# A nanobody against a Vibrio TusA family sulfurtransferase

The nanobody covered a surface made up of the end of a helix, a short turn, the β-strand that follows it and the nearby C-terminal tail. Its target was a sulfurtransferase of the TusA family from Vibrio. All structures and binding outcomes described here were computed rather than measured.

Target sequence: MAIQTLDLCQERCPMSLLLVKRSFKPLGLDEQLHVQLTDESSIRDILNYLMMQNADVDCSKAGNVTTLTVSKQENL

Starting nanobody: QVQLVESGGGLVQPGGSLRLSCAASGFVSSIYRAGWYRQAPGKQRELVARFTIGRPPEYADSVKGRFTISGDNAKNTVYLQMNSLKPEDTAVYYCNAQGFFYDSDIMYRSYWGQGTQVTVSS

A model of the two together, with the target as the first chain:
Amino acid sequence: MAIQTLDLCQERCPMSLLLVKRSFKPLGLDEQLHVQLTDESSIRDILNYLMMQNADVDCSKAGNVTTLTVSKQENL
Amino acid sequence: QVQLVESGGGLVQPGGSLRLSCAASGFVSSIYRAGWYRQAPGKQRELVARFTIGRPPEYADSVKGRFTISGDNAKNTVYLQMNSLKPEDTAVYYCNAQGFFYDSDIMYRSYWGQGTQVTVSS
Repeated sequence: MAIQTLDLCQERCPMSLLLVKRSFKPLGLDEQLHVQLTDESSIRDILNYLMMQNADVDCSKAGNVTTLTVSKQENL
Repeated sequence: QVQLVESGGGLVQPGGSLRLSCAASGFVSSIYRAGWYRQAPGKQRELVARFTIGRPPEYADSVKGRFTISGDNAKNTVYLQMNSLKPEDTAVYYCNAQGFFYDSDIMYRSYWGQGTQVTVSS
């Protein structure tokens, strides 16, 4: 399984969301995207976007850094 | 700590039925999305059935009309009723549940079970 990491700790929306969309859309079924964030409003916007997609999303926090672990689910 | 435990798999003849259960242990606040996946030897894992709050259930074309996903919030359990089983349904079945497992809206989690074997054979 290949892991792509997107470090957005220095970014804020709308750029954060744009970068997540660009990485998620071409993501393969055998790949995983890890998104690192610190800005809570960006986390909320990105999570809302991913919840509407065919995605498996897990949110974890270490210190002030939040990591979203994202995999693609099949379209049905 | 939440864990998902699948049960209800086994060996069944073609045309038979099985009901899979996926019980969540621990503290569960709300489930946003839950589903059943399967993986046959040498094949990719595929989504079988999924529900998402506010949307109708979704089914793979190969199981539509034969399988029904349901839930019981009082028992924190998700079910897959499998009818008219075929040899092609043979696989390890996994459940997945995503949602908020604490009172905080910022703790979105995804959990997977360890799988239950379903074998459909004459």

Residues are numbered sequentially along each chain, without an antibody numbering scheme. Each variant was made from the best design so far, called the template, and every mutation was in the binder.

## The target's strand and tail

The I106F+R109S+S110E variant fell far short of the template in predicted binding, and could not be placed reliably on the target. In CDR3, R109 had formed a salt bridge with target D58, S110 had hydrogen-bonded to target D56, and I106 had only grazed target C59. Removing a positive charge and adding a negative one beside these aspartates probably created repulsion.

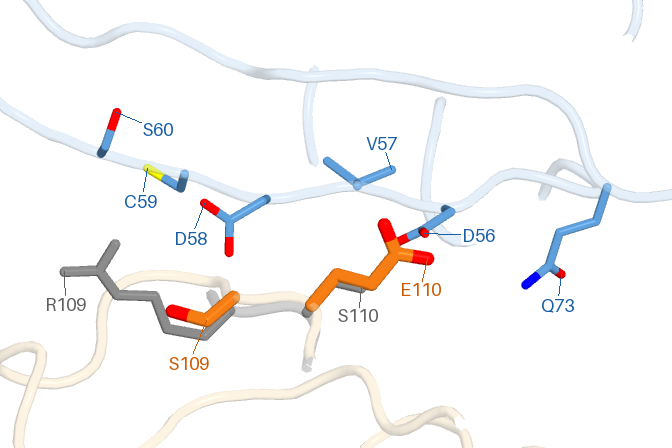
S110E and R109S are overlaid on the template's pose near target D56, D58 and C59, with old side chains gray, new ones orange and target residues blue. Only one of the repeated predictions is pictured each time, with dashes for its possible hydrogen bonds; the description keeps to bonds found in a majority of the models.

With I53R+E58Q, the modelled complex seemed more loosely bound. In CDR2, position 53 made no lasting contact before or after, and Q58 rested against target L76 as the glutamate had. A backbone hydrogen bond from binder L47 to target E74 disappeared, which may explain the decline but could not be traced to either mutation.

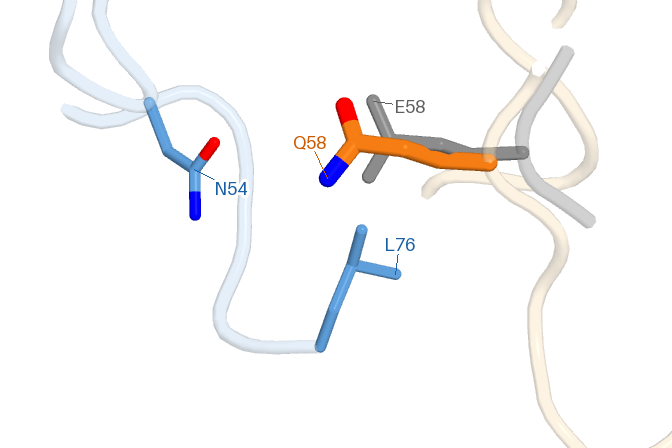
E58Q is shown with target N54 and L76.

The N96H+Y108I+R109A variant was predicted to bind far worse, and its position was uncertain. Binder Y108 had laid its ring against target L47, M51 and V57 while pairing backbones with C59, whereas binder N96 had only brushed target D56 and Q73. Isoleucine may have covered that hydrophobic patch poorly, and alanine could not replace the R109 salt bridge.

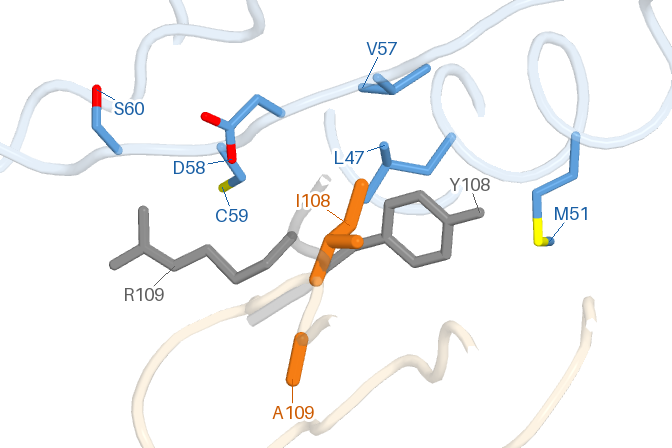
Y108I and R109A appear beside target L47, M51, V57 and D58.

## Around the turn between helix and strand

Predicted binding of the Y32I+Q98V variant lagged far behind the template's, with no dependable arrangement of the complex. In CDR1, Y32 had leaned on target M51. In CDR3, Q98 had lain against target D56 and hydrogen-bonded to the backbone of A55 and V57. A glutamine amide can both donate and accept hydrogen bonds, which suits an exposed strand edge, while valine's side chain can do neither.

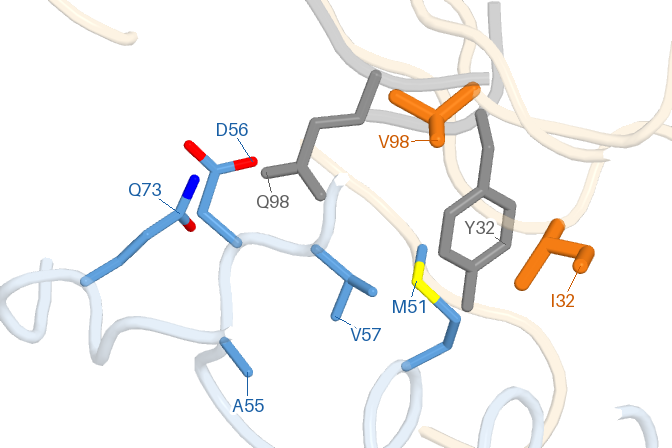
Q98V and Y32I are drawn with target M51, A55, D56 and V57.

With R50Q+Y59L+R109P, the computed complex seemed much looser and had no well-defined geometry. Binder R50 had hydrogen-bonded to target N54 and Q73, while Y59 had scarcely reached target L76. Proline at 109 removed the charge facing target D58 and, having a constrained backbone, may also have distorted CDR3.

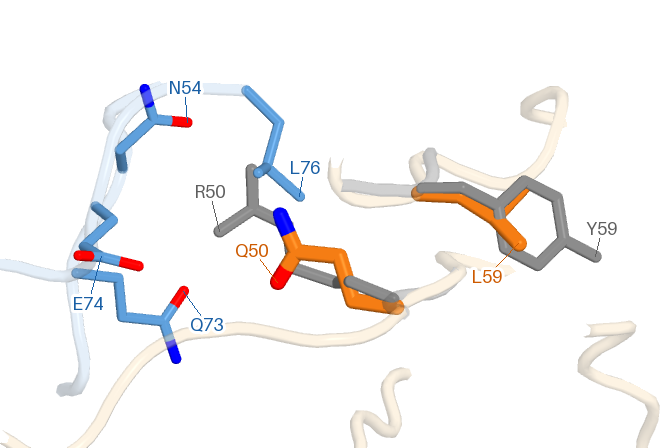
R50Q and Y59L are overlaid on the template's pose near target N54, Q73 and L76.

The Y32R+N96L+Q98T variant was expected to bind far worse, and no trustworthy placement emerged. It replaced the ring against target M51, the asparagine near target D56 and the glutamine at the strand edge. Threonine is polar but may have been too short to reach the backbone of target A55 and V57, although its effect was not isolated.

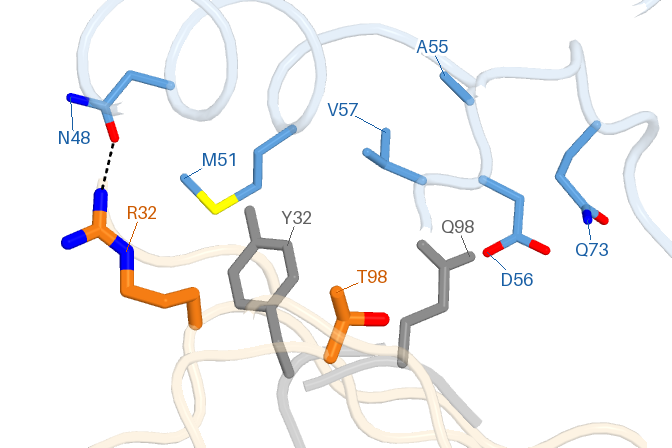
Y32R and Q98T are shown with target M51, A55, D56 and V57.

The R33N variant greatly underperformed the template in predicted binding. In CDR1, R33 had hydrogen-bonded to the backbone of target M51, Q53 and A55, and this mutation alone left the binding mode unresolved. Helix ends and turns often expose carbonyl oxygens, which suit arginine's long, positive side chain. Asparagine probably could not span them.

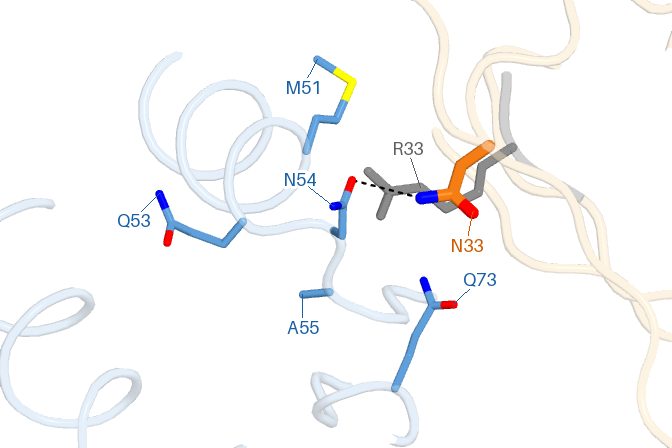
R33N appears with target M51, Q53, N54 and A55.

## CDR3 along the strand

With I106M+R109V+S110Y, the modelled complex seemed far less tightly bound and lacked a reliable orientation. Binder I106 had contributed little direct contact, so the other mutations were the likelier causes. Valine could not pair with the charge of target D58, and tyrosine may have been too large for the place where serine had bonded to target D56.

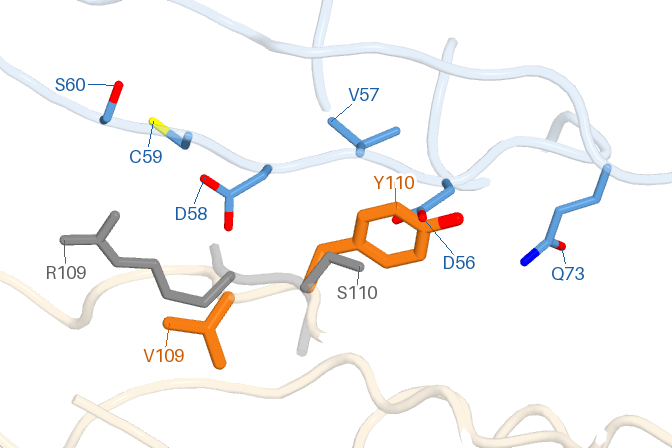
S110Y and R109V are superimposed on the template's pose beside target D56, D58 and C59.

The R109V+S110W variant was predicted to bind much worse, again without a clear placement. Binder I106 was intact here, so changing 109 and 110 was enough for a large loss. A hydrophobic branch and a bulky indole were presumably poor partners for target D58 and D56.

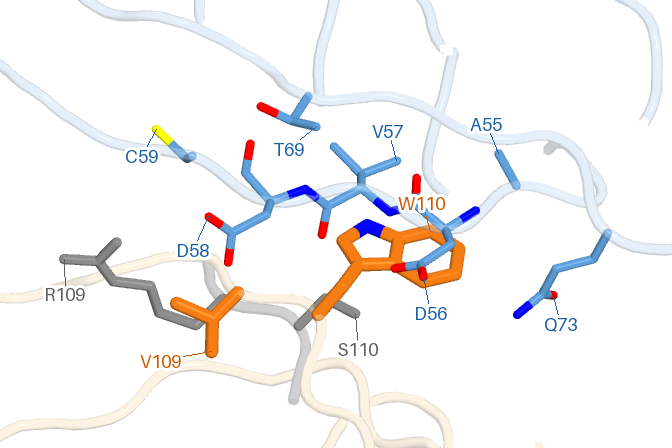
R109V and S110W are set on the template's pose near target D56, V57 and D58.

In predicted binding, R33N+Y108H+S110F trailed the template by a wide margin, and its contacts could not be assigned. R33N had already caused a large loss alone. The result therefore said little about histidine against target L47, M51 and V57, or about phenylalanine replacing the hydroxyl beside target D56.

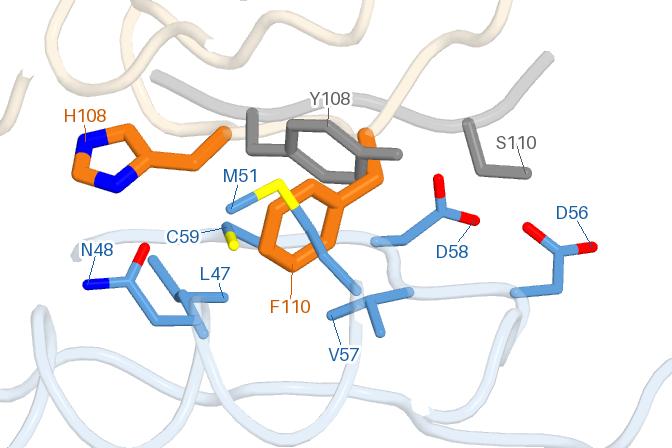
Y108H and S110F are drawn with target L47, M51, D56 and D58.

## The helix and the rim of the interface

With R55W, the computed complex seemed far more loosely bound, and the nanobody found no settled position. This CDR2 arginine had only skimmed target M51 and M52, so its contacts did not explain the size of the loss. Tryptophan might look like a good partner for methionines, but its bulk or the missing charge may have mattered more.

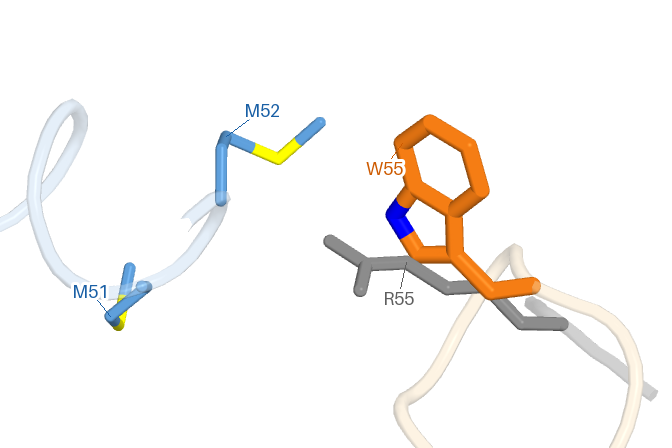
R55W is shown beside target M51 and M52.

The R33N+R50L variant was expected to bind far worse, with no convincing fit to the target. Leucine could not supply the hydrogen bonds that R50 had made to target N54 and Q73. Any cost of that change, however, could not be separated from the effect of R33N.

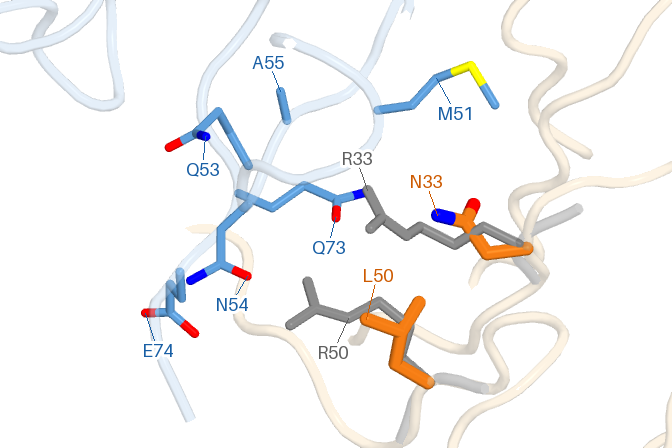
R50L and R33N are overlaid on the template's pose near target M51, N54, A55 and Q73.

The E58Q+F100W variant outperformed the template in predicted binding and took its place. In CDR3, F100 had hardly reached target M51, whereas the larger W100 settled against it. Binder position 58 kept its contact with target L76. Added hydrophobic contact with the helix was the likeliest source of the gain, though F100W was not tested alone.

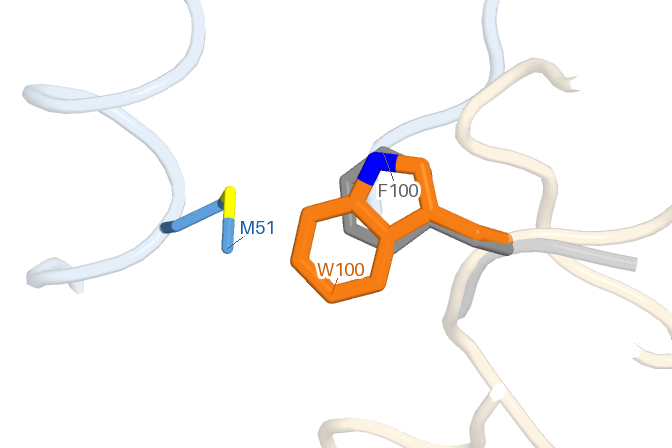
F100W is shown with target M51.

With I53R+Y102R+S104G, the modelled complex seemed more tightly bound, and all three mutations were carried forward. None of these positions touched the target consistently before or after, so contacts offered no explanation. Extra positive charge may have complemented the target's acidic residues. Yet I53R had also appeared in a variant predicted to be weaker, so adding an arginine did not guarantee a gain.

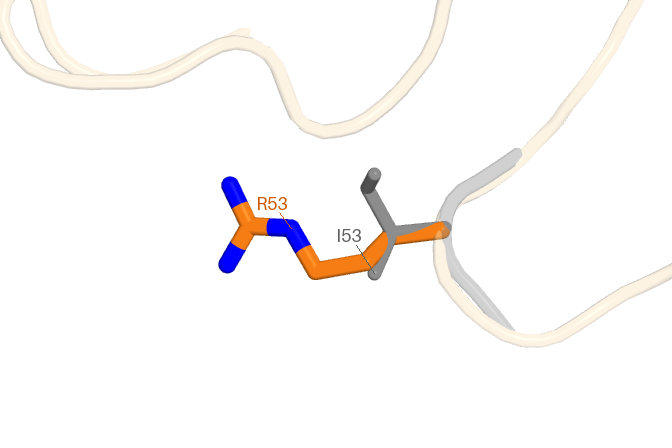
I53R is shown with no target residue near enough to draw.

## The centre of the site and CDR3

The R55G+Q98Y+M107I variant was predicted to bind far worse and could not be positioned with confidence. In the template, M107 had lain along target C59, S60 and K61, and R55 had just brushed target M52. Tyrosine at 98 probably could not reproduce glutamine's bonds to the backbone of target A55 and V57, but any of the three mutations could have contributed.

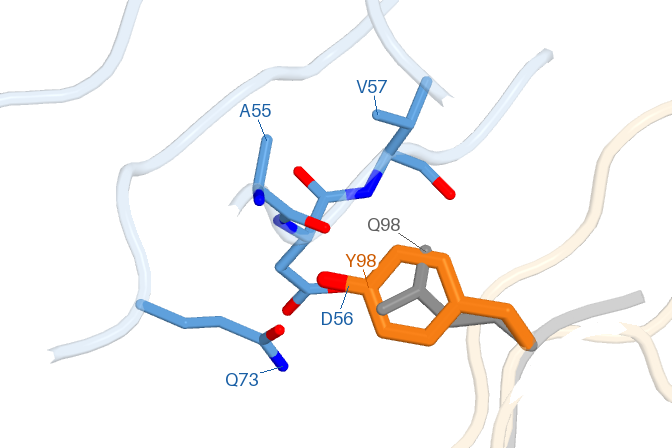
Q98Y is superimposed on the template's pose beside target A55, D56, V57 and Q73.

Computed binding of R33P+R50E+N96H fell well below the template's, and the arrangement of the complex was uncertain. Proline could not donate R33's hydrogen bonds to the target backbone, and glutamate reversed the charge facing target N54 and Q73. These seemed likelier causes than the change at binder N96, which had made only glancing contact.

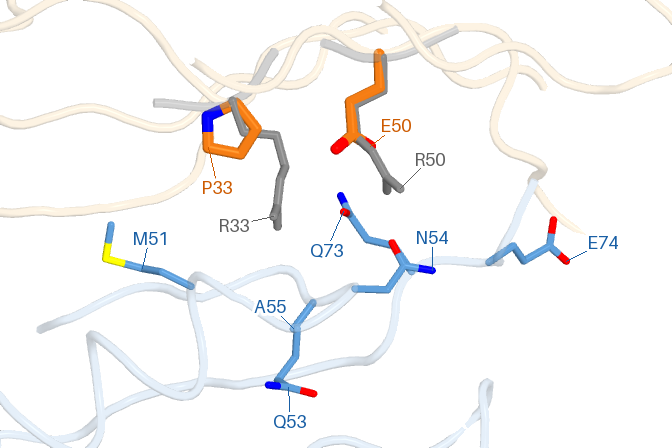
R33P and R50E are set on the template's pose near target M51, Q53, N54 and Q73.

With I106Y, the modelled complex seemed more tightly bound, and this variant became the template. Neither the isoleucine nor the tyrosine held a steady contact with the target. Elsewhere, binder L47 gained a backbone hydrogen bond to target E74, and binder R50 drew up against target N54 and L76. The benefit was thus probably indirect, perhaps through a change in how the nanobody was seated.

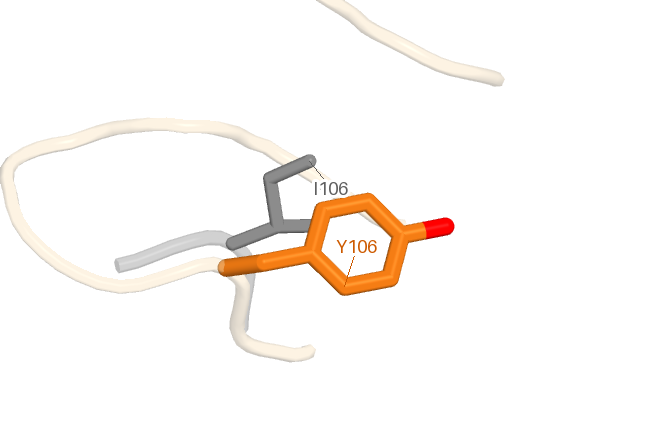
I106Y is shown with no target residue within drawing distance.

The R109Y+S110N variant was expected to bind much worse, with no stable placement in the prediction. Binder R109 had both rested on target D58 and paired with its charge, besides hydrogen-bonding to the backbone of C59. Both replacements could form hydrogen bonds, which suggested that polarity alone did not substitute for the arginine and serine pair.

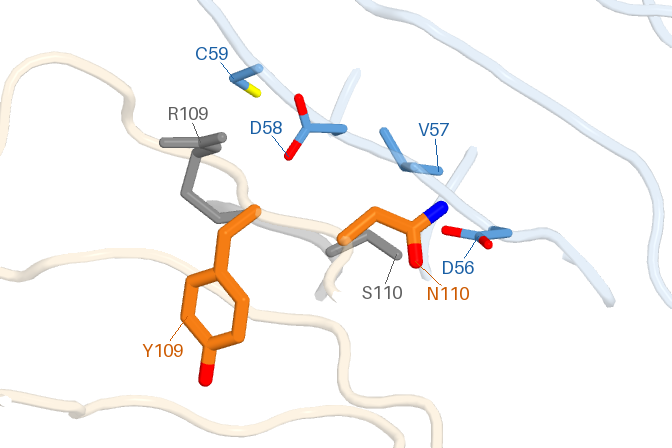
S110N and R109Y are overlaid on the template's pose along target D56, V57, D58 and C59.

The R109I+S110L variant fell far behind the template in predicted binding, and its interface could not be defined. These hydrocarbon side chains offered neither the salt bridge to target D58 nor the hydrogen bond to target D56. Covering carboxylates without giving them polar partners was probably costly.

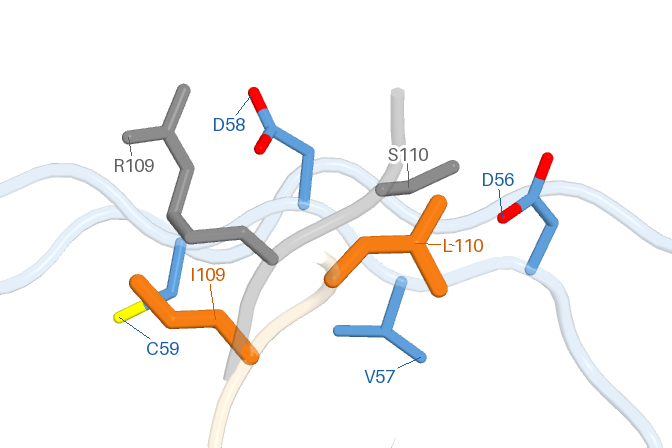
R109I and S110L appear beside target D56, V57, D58 and C59.

## The interface as a whole

The best design carried I53R+E58Q+F100W+Y102R+S104G+I106Y. It was predicted to bind far better than the starting nanobody, with a confidently modelled interface. In this complex, binder W100 lay against target L47 rather than M51, while binder Y32 both touched M51 and hydrogen-bonded to its backbone.

Final nanobody: QVQLVESGGGLVQPGGSLRLSCAASGFVSSIYRAGWYRQAPGKQRELVARFTRGRPPQYADSVKGRFTISGDNAKNTVYLQMNSLKPEDTAVYYCNAQGWFRDGDYMYRSYWGQGTQVTVSS

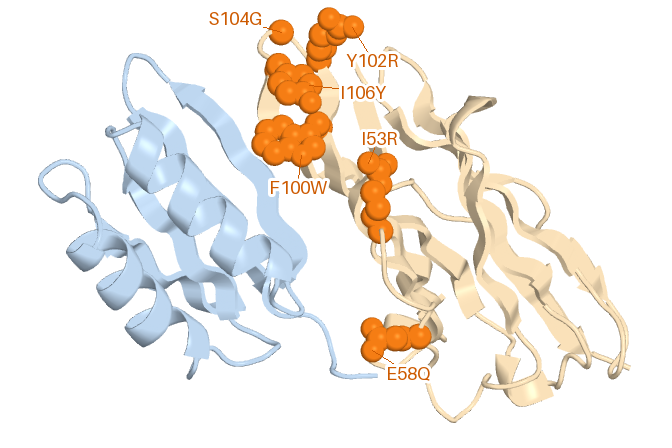
The whole final complex is shown with the target pale blue, the binder pale orange and the side chains that differ from the start as orange spheres.

The predictions favored a binder that kept its polar match to the target's turn and strand. The clearest case was the long hydrogen-bond donor R33, facing the target backbone. Combined mutations also supported a positive R109 and a small, polar S110 against target D58 and D56, and an amide at Q98 for the strand edge. Support was less direct for aromatic Y32 and Y108 near target M51, and for R50 beside target N54 and Q73. Framework Y37 and W112 bonded to target Q73 and D56, respectively, but were never varied.

Predicted gains came from around this core, in variants with a larger aromatic at binder position 100 or with loop changes outside direct contact. The predictions argued against shortening R33, placing acidic, bulky or hydrophobic pairs at 109 and 110, and putting tryptophan at 55, where light contact had not meant freedom to mutate.